Shaping a helical minibinder against a Virgibacillus DUF1572 protein

A lone tyrosine stands out in the binding site of the target, a DUF1572 domain-containing protein from Virgibacillus. Its ring projects from a helix that also carries small alanine, serine and glycine residues, with histidines and arginines nearby. All structures and outcomes described here are computed, and only experiments could confirm them.

Target sequence: MELGNIYLQVIKRRFAQIKEQGDGTFEQLDETDIHWTFNEASNSIAVIVKHMRGNMLSRWTNFLTTDGEKSNRHRDQEFINTIQSKQELLTVWNEGWSVLFDALEQISAEDLRKHVKIREQPILVLEAVERQLAHYASHVGQIVYIGKQLKGNEWKSLSIPKGNSAEYLQQMKQRYGK

Starting binder sequence: SNDDDDDEMYMFLIEMLFLIMFKGLKISKEQIRELIEITKRMIKKAKGEEKEDLINILQIHEMMLQ

Co-folded model of the target and the binder:
Amino acid sequence: MELGNIYLQVIKRRFAQIKEQGDGTFEQLDETDIHWTFNEASNSIAVIVKHMRGNMLSRWTNFLTTDGEKSNRHRDQEFINTIQSKQELLTVWNEGWSVLFDALEQISAEDLRKHVKIREQPILVLEAVERQLAHYASHVGQIVYIGKQLKGNEWKSLSIPKGNSAEYLQQMKQRYGK
Amino acid sequence: SNDDDDDEMYMFLIEMLFLIMFKGLKISKEQIRELIEITKRMIKKAKGEEKEDLINILQIHEMMLQ
Repeated sequence: MELGNIYLQVIKRRFAQIKEQGDGTFEQLDETDIHWTFNEASNSIAVIVKHMRGNMLSRWTNFLTTDGEKSNRHRDQEFINTIQSKQELLTVWNEGWSVLFDALEQISAEDLRKHVKIREQPILVLEAVERQLAHYASHVGQIVYIGKQLKGNEWKSLSIPKGNSAEYLQQMKQRYGK
Repeated sequence: SNDDDDDEMYMFLIEMLFLIMFKGLKISKEQIRELIEITKRMIKKAKGEEKEDLINILQIHEMMLQ
């Protein structure tokens, strides 16, 4: 199997894993939880989901052939909540991910070394995909931790228990840190 | 170059976030404080969407200390 095809399988799985963490969080939330904020400077889960959907439609619609910042995107409106129910939250959530996964299915191994534009700036397709994985991971991390804060001891773990975190962090510090 | 080192550190912070949040990696509060300091230094250099991601990562780690 070609290395580019292996990469595409891996990255699709990583996006799916991130989505699953959001899915698992929403299963544990009630209707009022989606509007909770940590403080006045933070977004609720509803706002985060609305923003993610707006970003996903803009980046991933016609990904290979159009600018990743669509002219009809109203980014500031993404942070003004319009989601009123958990059912609507899930609809908005799944819509964004559907557009993303459809786009990923159309990226070939050869496309990974081509360039697309985001706000007129050229970016390697591989880099654009990695950037959005990071961006959505940061937002889903917020969603997961808000859920943990809200549910406390009733929170049901989304992750498989892990290995030795101290050893992994130390190895990375030795490799890339001071 | 500095750009290559900064890219590697950004990817390290993302990978740590992924392991902690999504794979159940347990991490001590002292280790979280170390990640916070690294993240703050990276925020000073970052622009655009990378800066937004780093700010989000910082907020997550700060919530983990509470």

The binder has 66 residues and three helices. Helix 1 lays hydrophobic side chains across the target's Ile18 and the stretch from Ala134 to Tyr145. Helix 3 begins with acidic residues facing the target's Arg59, Arg75, Arg131 and His135, and ends with two methionines against Tyr145. Each round mutates the best design so far and is compared with it.

Round 1. What happens with F12M and E15L in helix 1, together with D53E in helix 3?

Result: The combination is predicted to weaken binding and is dropped. Binder Phe12 has no steady contact and Glu15 only grazes target Arg14, but Asp53 hydrogen bonds to target His135. The longer glutamate may overshoot that partner, although the variant cannot be placed reliably and no single mutation can be blamed.

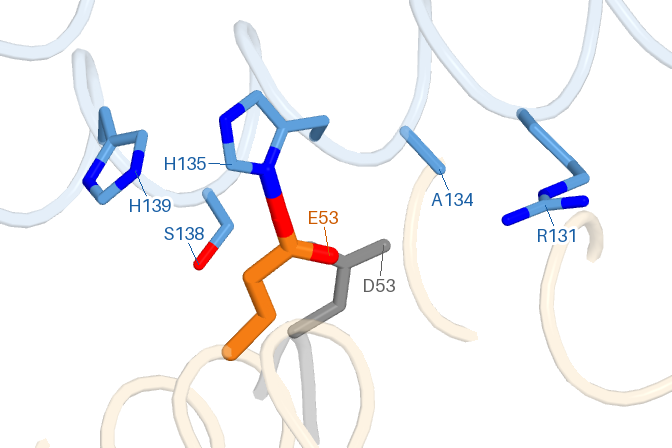
D53E near target Arg131, His135 and Ser138, with the old side chain in gray, the new one in orange and target residues in blue. Each close-up shows one of several predicted models, with close polar atoms joined by dashes; the text goes by what most predictions agree on, which may be fewer bonds.

Round 2. How does M11F in helix 1 fare?

Result: It is predicted to be neutral, so the starting design stays. Binder Met11 has no lasting contact, whereas Phe11 rests against target Arg131. An aromatic ring can lie comfortably along an arginine, but this added contact brings no evident gain.

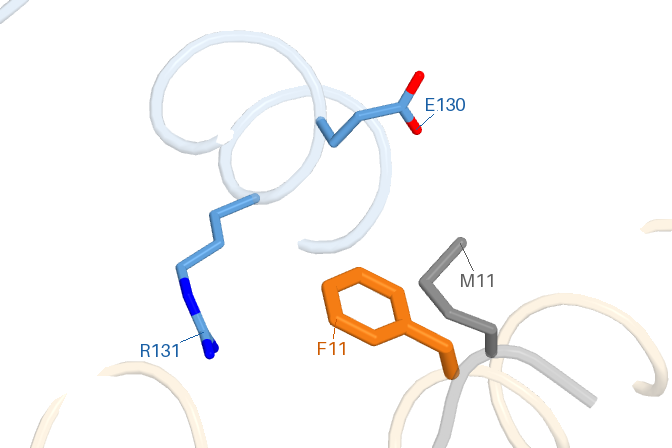
M11F beside target Glu130 and Arg131.

Round 3. What follows from M21Q in helix 1 plus D53A in helix 3?

Result: The pair is inferior by the score and is set aside. Binder Met21 lies over target Gly141, Val144 and Tyr145, a largely nonpolar patch where an amide may find few partners. Alanine at binder position 53 cannot make the side-chain hydrogen bond to target His135. Either loss could matter, and the variant's binding geometry is uncertain.

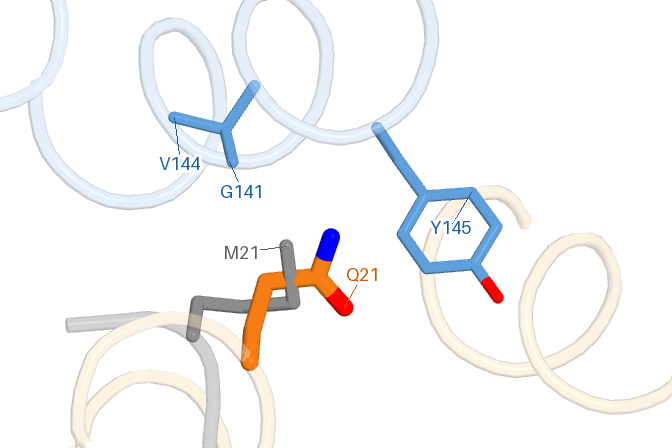
M21Q, laid onto the earlier design's pose, with target Gly141, Val144 and Tyr145.

Round 4. What do E50H and D53W do in helix 3?

Result: Together they are predicted to be deleterious, and neither is kept. Binder Glu50 has no steady partner, while Asp53 sits directly against target His135. The mutations remove two negative charges near an arginine-rich surface and insert a bulky ring. Crowding or poorer charge matching is plausible, but there is no dependable model of this complex to show either.

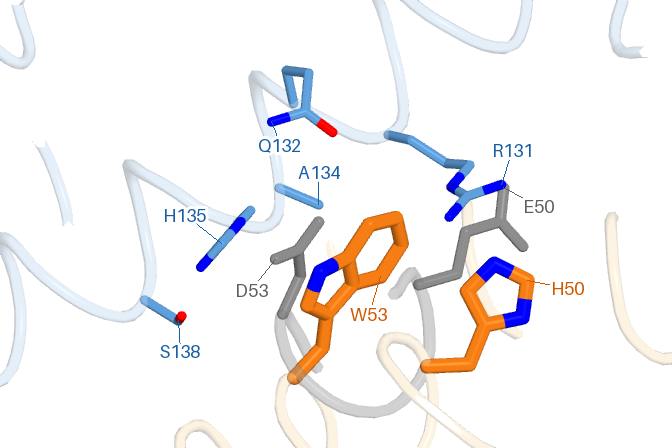
D53W and E50H with target Arg131, Gln132, Ala134, His135 and Ser138.

Round 5. What about L19F in helix 1, with E50Q and M64L in helix 3?

Result: This set is inferior by the score and is discarded. Binder Leu19 just brushes target Tyr168, Glu50 has no firm contact, and Met64 leans on target Tyr145. A branched leucine might follow that ring less well than flexible methionine, but the variant's placement is unclear and the cause stays open.

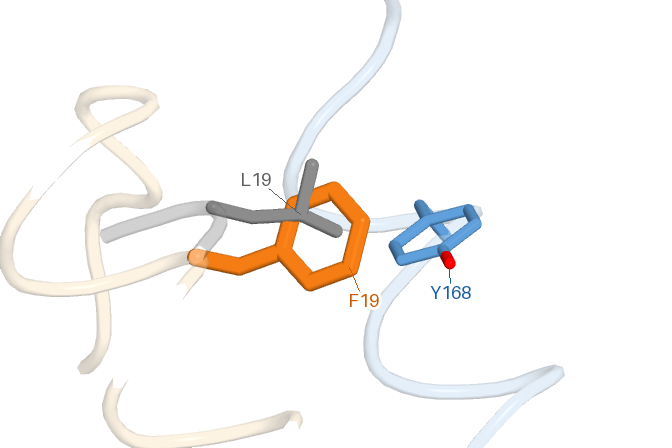
L19F beside target Tyr168.

Round 6. What is the effect of F18Q in helix 1?

Result: The mutation is predicted to weaken binding, so Phe18 stays. Its ring meets target Ile18 in a hydrophobic contact, and with glutamine the binder finds no convincing position. Because this mutation comes alone, it suggests that the spot calls for a sizeable nonpolar side chain.

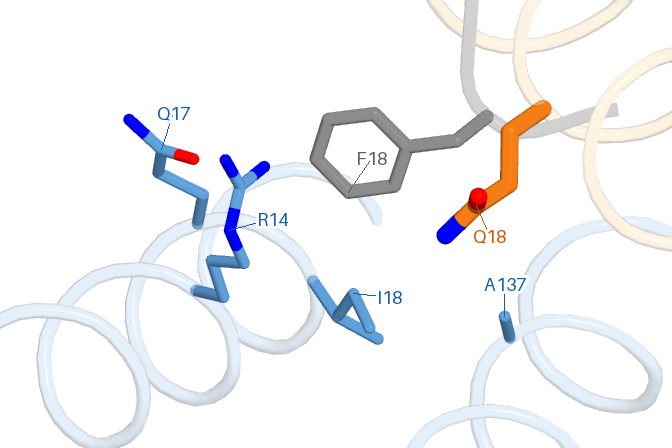
F18Q among target Arg14, Gln17, Ile18 and Ala137.

Round 7. How does the design respond to E49N in helix 3?

Result: E49N is predicted to be deleterious and is not adopted. Binder Glu49 forms salt bridges with target Arg59 and Arg131 and touches His135. Asparagine is shorter and uncharged, so it cannot make those bridges. That loss is the likely explanation, though the new contacts cannot be read with confidence.

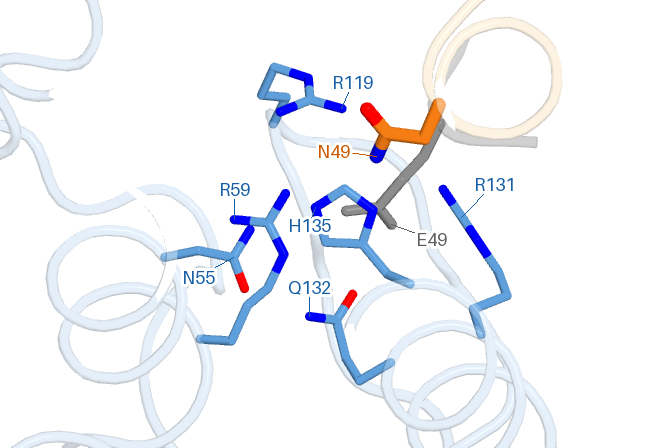
E49N with nearby target residues, including Asn55, Arg59, Arg131 and His135.

Round 8. What comes of K26T in a loop and I60L in helix 3?

Result: The variant is inferior by the score, leaving the starting design in place. Binder Lys26 touches target Lys162, and Ile60 sits over target Gly141 and Gln142. Leucine has the volume of isoleucine but branches farther out, which may suit this shallow surface less well. With paired mutations and no trustworthy pose, that remains a guess.

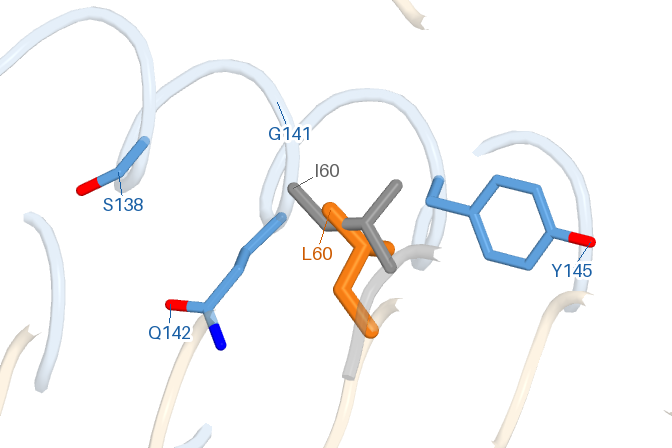
I60L facing target Ser138, Gly141, Gln142 and Tyr145.

Round 9. What does E34P do in helix 2?

Result: It is predicted to be beneficial, and the variant becomes the best design so far. Neither glutamate nor proline here makes a steady target contact. Elsewhere, binder Gln59 gains a contact with target Ser42, and binder Met21 loses one with target Tyr145. Proline restricts the backbone and might adjust how the helices sit, but the contacts do not explain the gain.

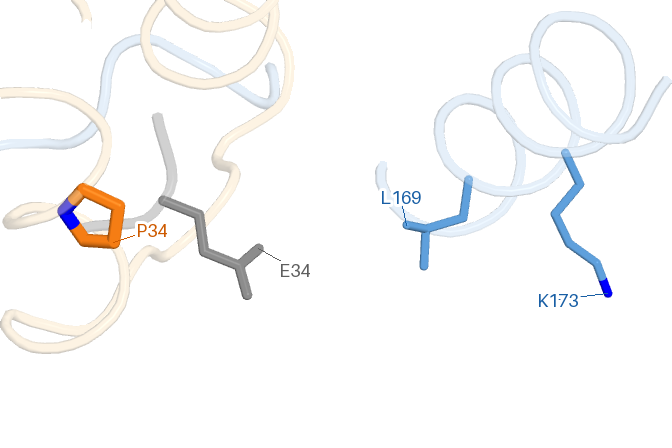
E34P with target Leu169 and Lys173.

Round 10. How do M21V in helix 1 and E50D in helix 3 perform together?

Result: They are predicted to strengthen binding, and both are carried forward. Binder Met21 by now touches target Gln21, Val140 and Gly141, whereas the compact Val21 covers Gly141, Val144 and Tyr145. The neighboring binder Phe22 gains target Ala137 and Val140, perhaps using space that methionine vacates. Meanwhile, Asp50 turns a glancing contact with target Arg131 into a salt bridge. Closer packing and charge pairing may both contribute, and their shares cannot be separated.

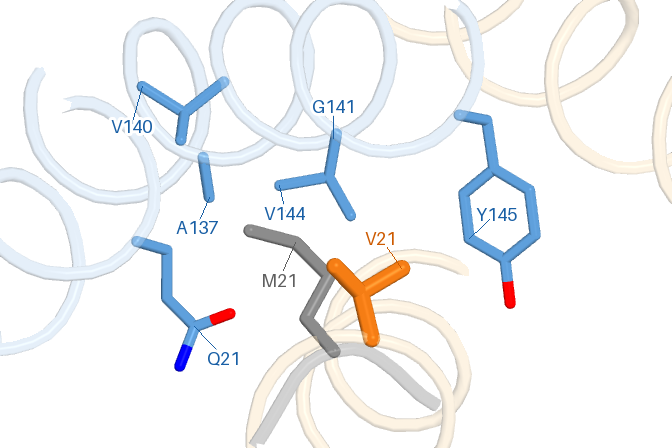
M21V among target Gln21, Ala137, Val140, Gly141, Val144 and Tyr145.

Round 11. What happens with L17I and F22L in helix 1, plus Q66N at the binder's tail?

Result: This set is predicted to weaken binding greatly and is rejected. Binder Leu17 lies on target Ala137 and Ser138, Phe22 spans target Ile18, Gln21, Ala137 and Val140, and Gln66 touches target Phe38. Each mutation looks conservative, yet each shrinks or reshapes a contacting side chain. Losing the broad ring could be costly, but the variant has no reliable pose and any of them may be responsible.

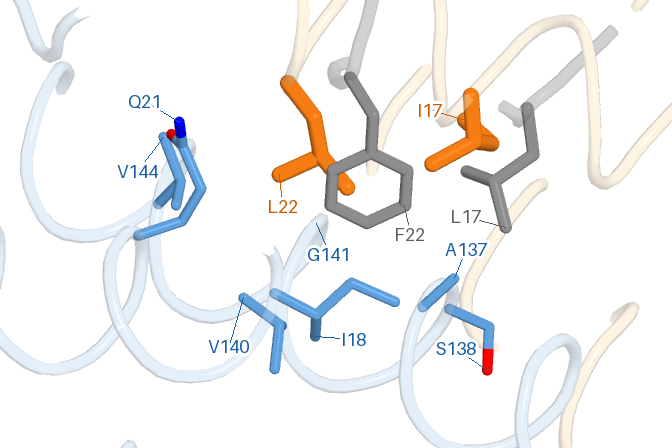
F22L and L17I with target residues including Ile18, Gln21, Ala137, Ser138 and Val140.

Round 12. What is the effect of I60V in helix 3?

Result: Valine is inferior by the score, so Ile60 remains. Isoleucine reaches target Gly141, Gln142 and Tyr145, while valine no longer reaches Gly141. Binder Leu17 and Phe18 also lose contact with target Ala137. Glycine leaves a hollow on a helix surface, and the extra carbon of isoleucine probably helps fill it.

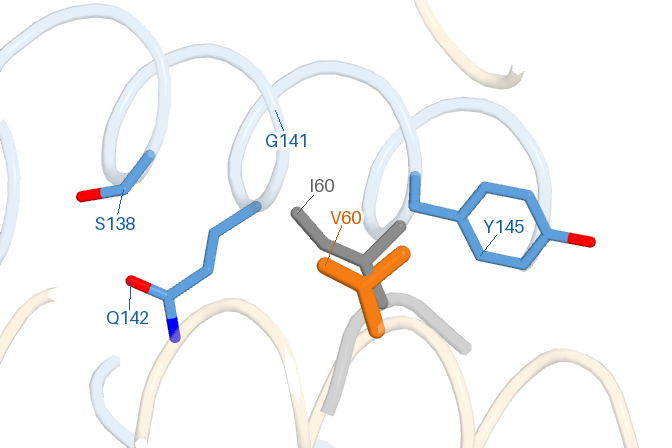
I60V opposite target Ser138, Gly141, Gln142 and Tyr145.

Round 13. How does L17F in helix 1 fare?

Result: It is predicted to be strongly deleterious and is dropped. Binder Leu17 fits against target Ala137 and Ser138, whose small side chains let it approach the target's backbone. A rigid ring may be too large for that gap, although the modelled complex is too uncertain to show a clash.

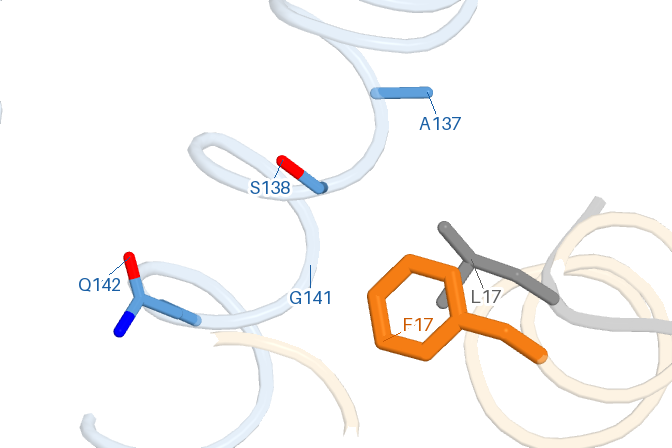
L17F near target Ala137, Ser138, Gly141 and Gln142.

Round 14. What follows from I60T in helix 3?

Result: The variant is far inferior by the score and is not kept. Threonine retains target Tyr145 but gives up Gly141 and Gln142. Across the interface, binder Leu17 loses target Ala137, and binder Phe18 loses target Ile18 and Ala137. Threonine resembles valine in size, so its polar hydroxyl may account for the larger penalty.

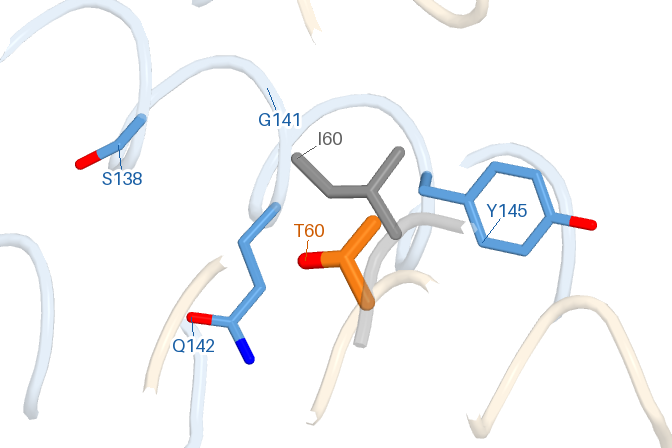
I60T with target Ser138, Gly141, Gln142 and Tyr145.

Round 15. What do M11F and K23E in helix 1 do alongside K26P in the following loop?

Result: The combination is superior by the score and becomes the best design so far. Binder Phe11 again meets target Arg131, which now also forms a salt bridge with binder Asp7. Glu23 lacks the faint contact that Lys23 makes with target Gln17, and position 26 has no steady contact before or after. Binder Val21 loses target Gly141, and binder Glu52 loses target His135. Since M11F alone is predicted to be neutral in round 2, the gain may depend on its companions, perhaps through a stiffer loop or more negative charge, or on the mutations adopted since.

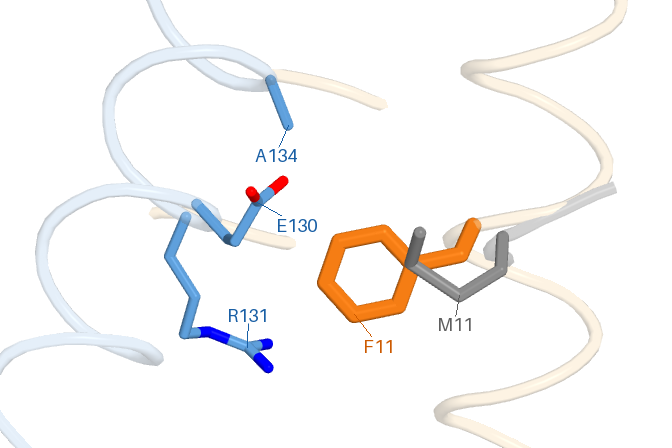
M11F beside target Glu130, Arg131 and Ala134.

Round 16. How does L17F behave in this updated design?

Result: It is again predicted to weaken binding sharply, and Leu17 stays. This time the contacts can be read: the ring touches target Ser138 but loses Ala137. Binder Gln59 also loses its hydrogen bond to target Gln142, and Gln66 parts from target Phe38. These distant losses suggest that the added bulk shifts helix 3 against the target.

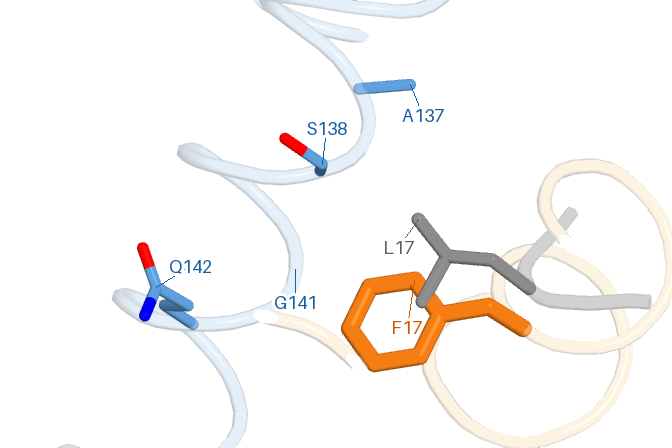
L17F in the updated design, with target Ala137, Ser138, Gly141 and Gln142.

Round 17. What comes of L19K in helix 1?

Result: The mutation is predicted to be beneficial and is kept. Neither side chain holds a steady target contact, though binder Glu52 regains target His135. Lysine generally suits a water-exposed position better than leucine, but the contacts offer no direct explanation.

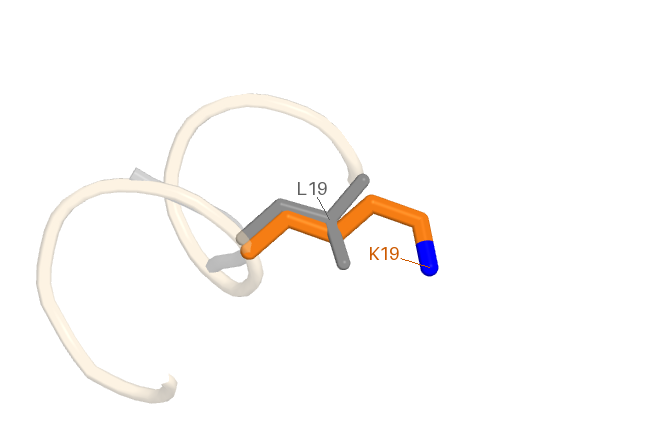
L19K, with no target residue close enough to be drawn.

The best design overall carries M11F, L19K, M21V, K23E, K26P, E34P and E50D. It is far superior to the starting design by the score, and its interface is predicted with confidence.

Final binder sequence: SNDDDDDEMYFFLIEMLFKIVFEGLPISKEQIRPLIEITKRMIKKAKGEDKEDLINILQIHEMMLQ

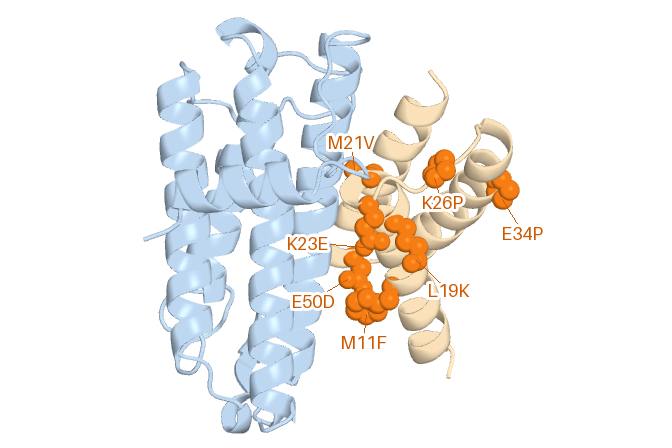
The whole final complex, with the target in pale blue, the binder in pale orange and side chains that differ from the start as orange spheres.

The predictions favor a closely fitted hydrophobic center. On helix 1, that means leucine at position 17 against target Ala137 and Ser138, phenylalanines at 18 and 22 around target Ile18 and Ala137, and a compact nonpolar residue at 21 by target Val144 and Tyr145. On helix 3, isoleucine at 60 covers target Gly141, while Met63 and Met64 join it around Tyr145.

Beside this center, the predictions favor acidic side chains: binder Glu49 for target Arg59, Asp50 and Asp7 for Arg131, Glu52 for Arg75, and Asp53 for His135 and Ser138. The amides of binder Asn56 and Gln59 add hydrogen bonds to target Gln142. Of these polar positions, only 49 is tested alone. Positions without target contact also deserve attention, as proline at 34 and lysine at 19 each bring a predicted gain. The changes to avoid, on the same computed evidence, are an aromatic ring at binder position 17, a polar residue at 18, a short neutral one at 49, and a smaller or more polar one at 60.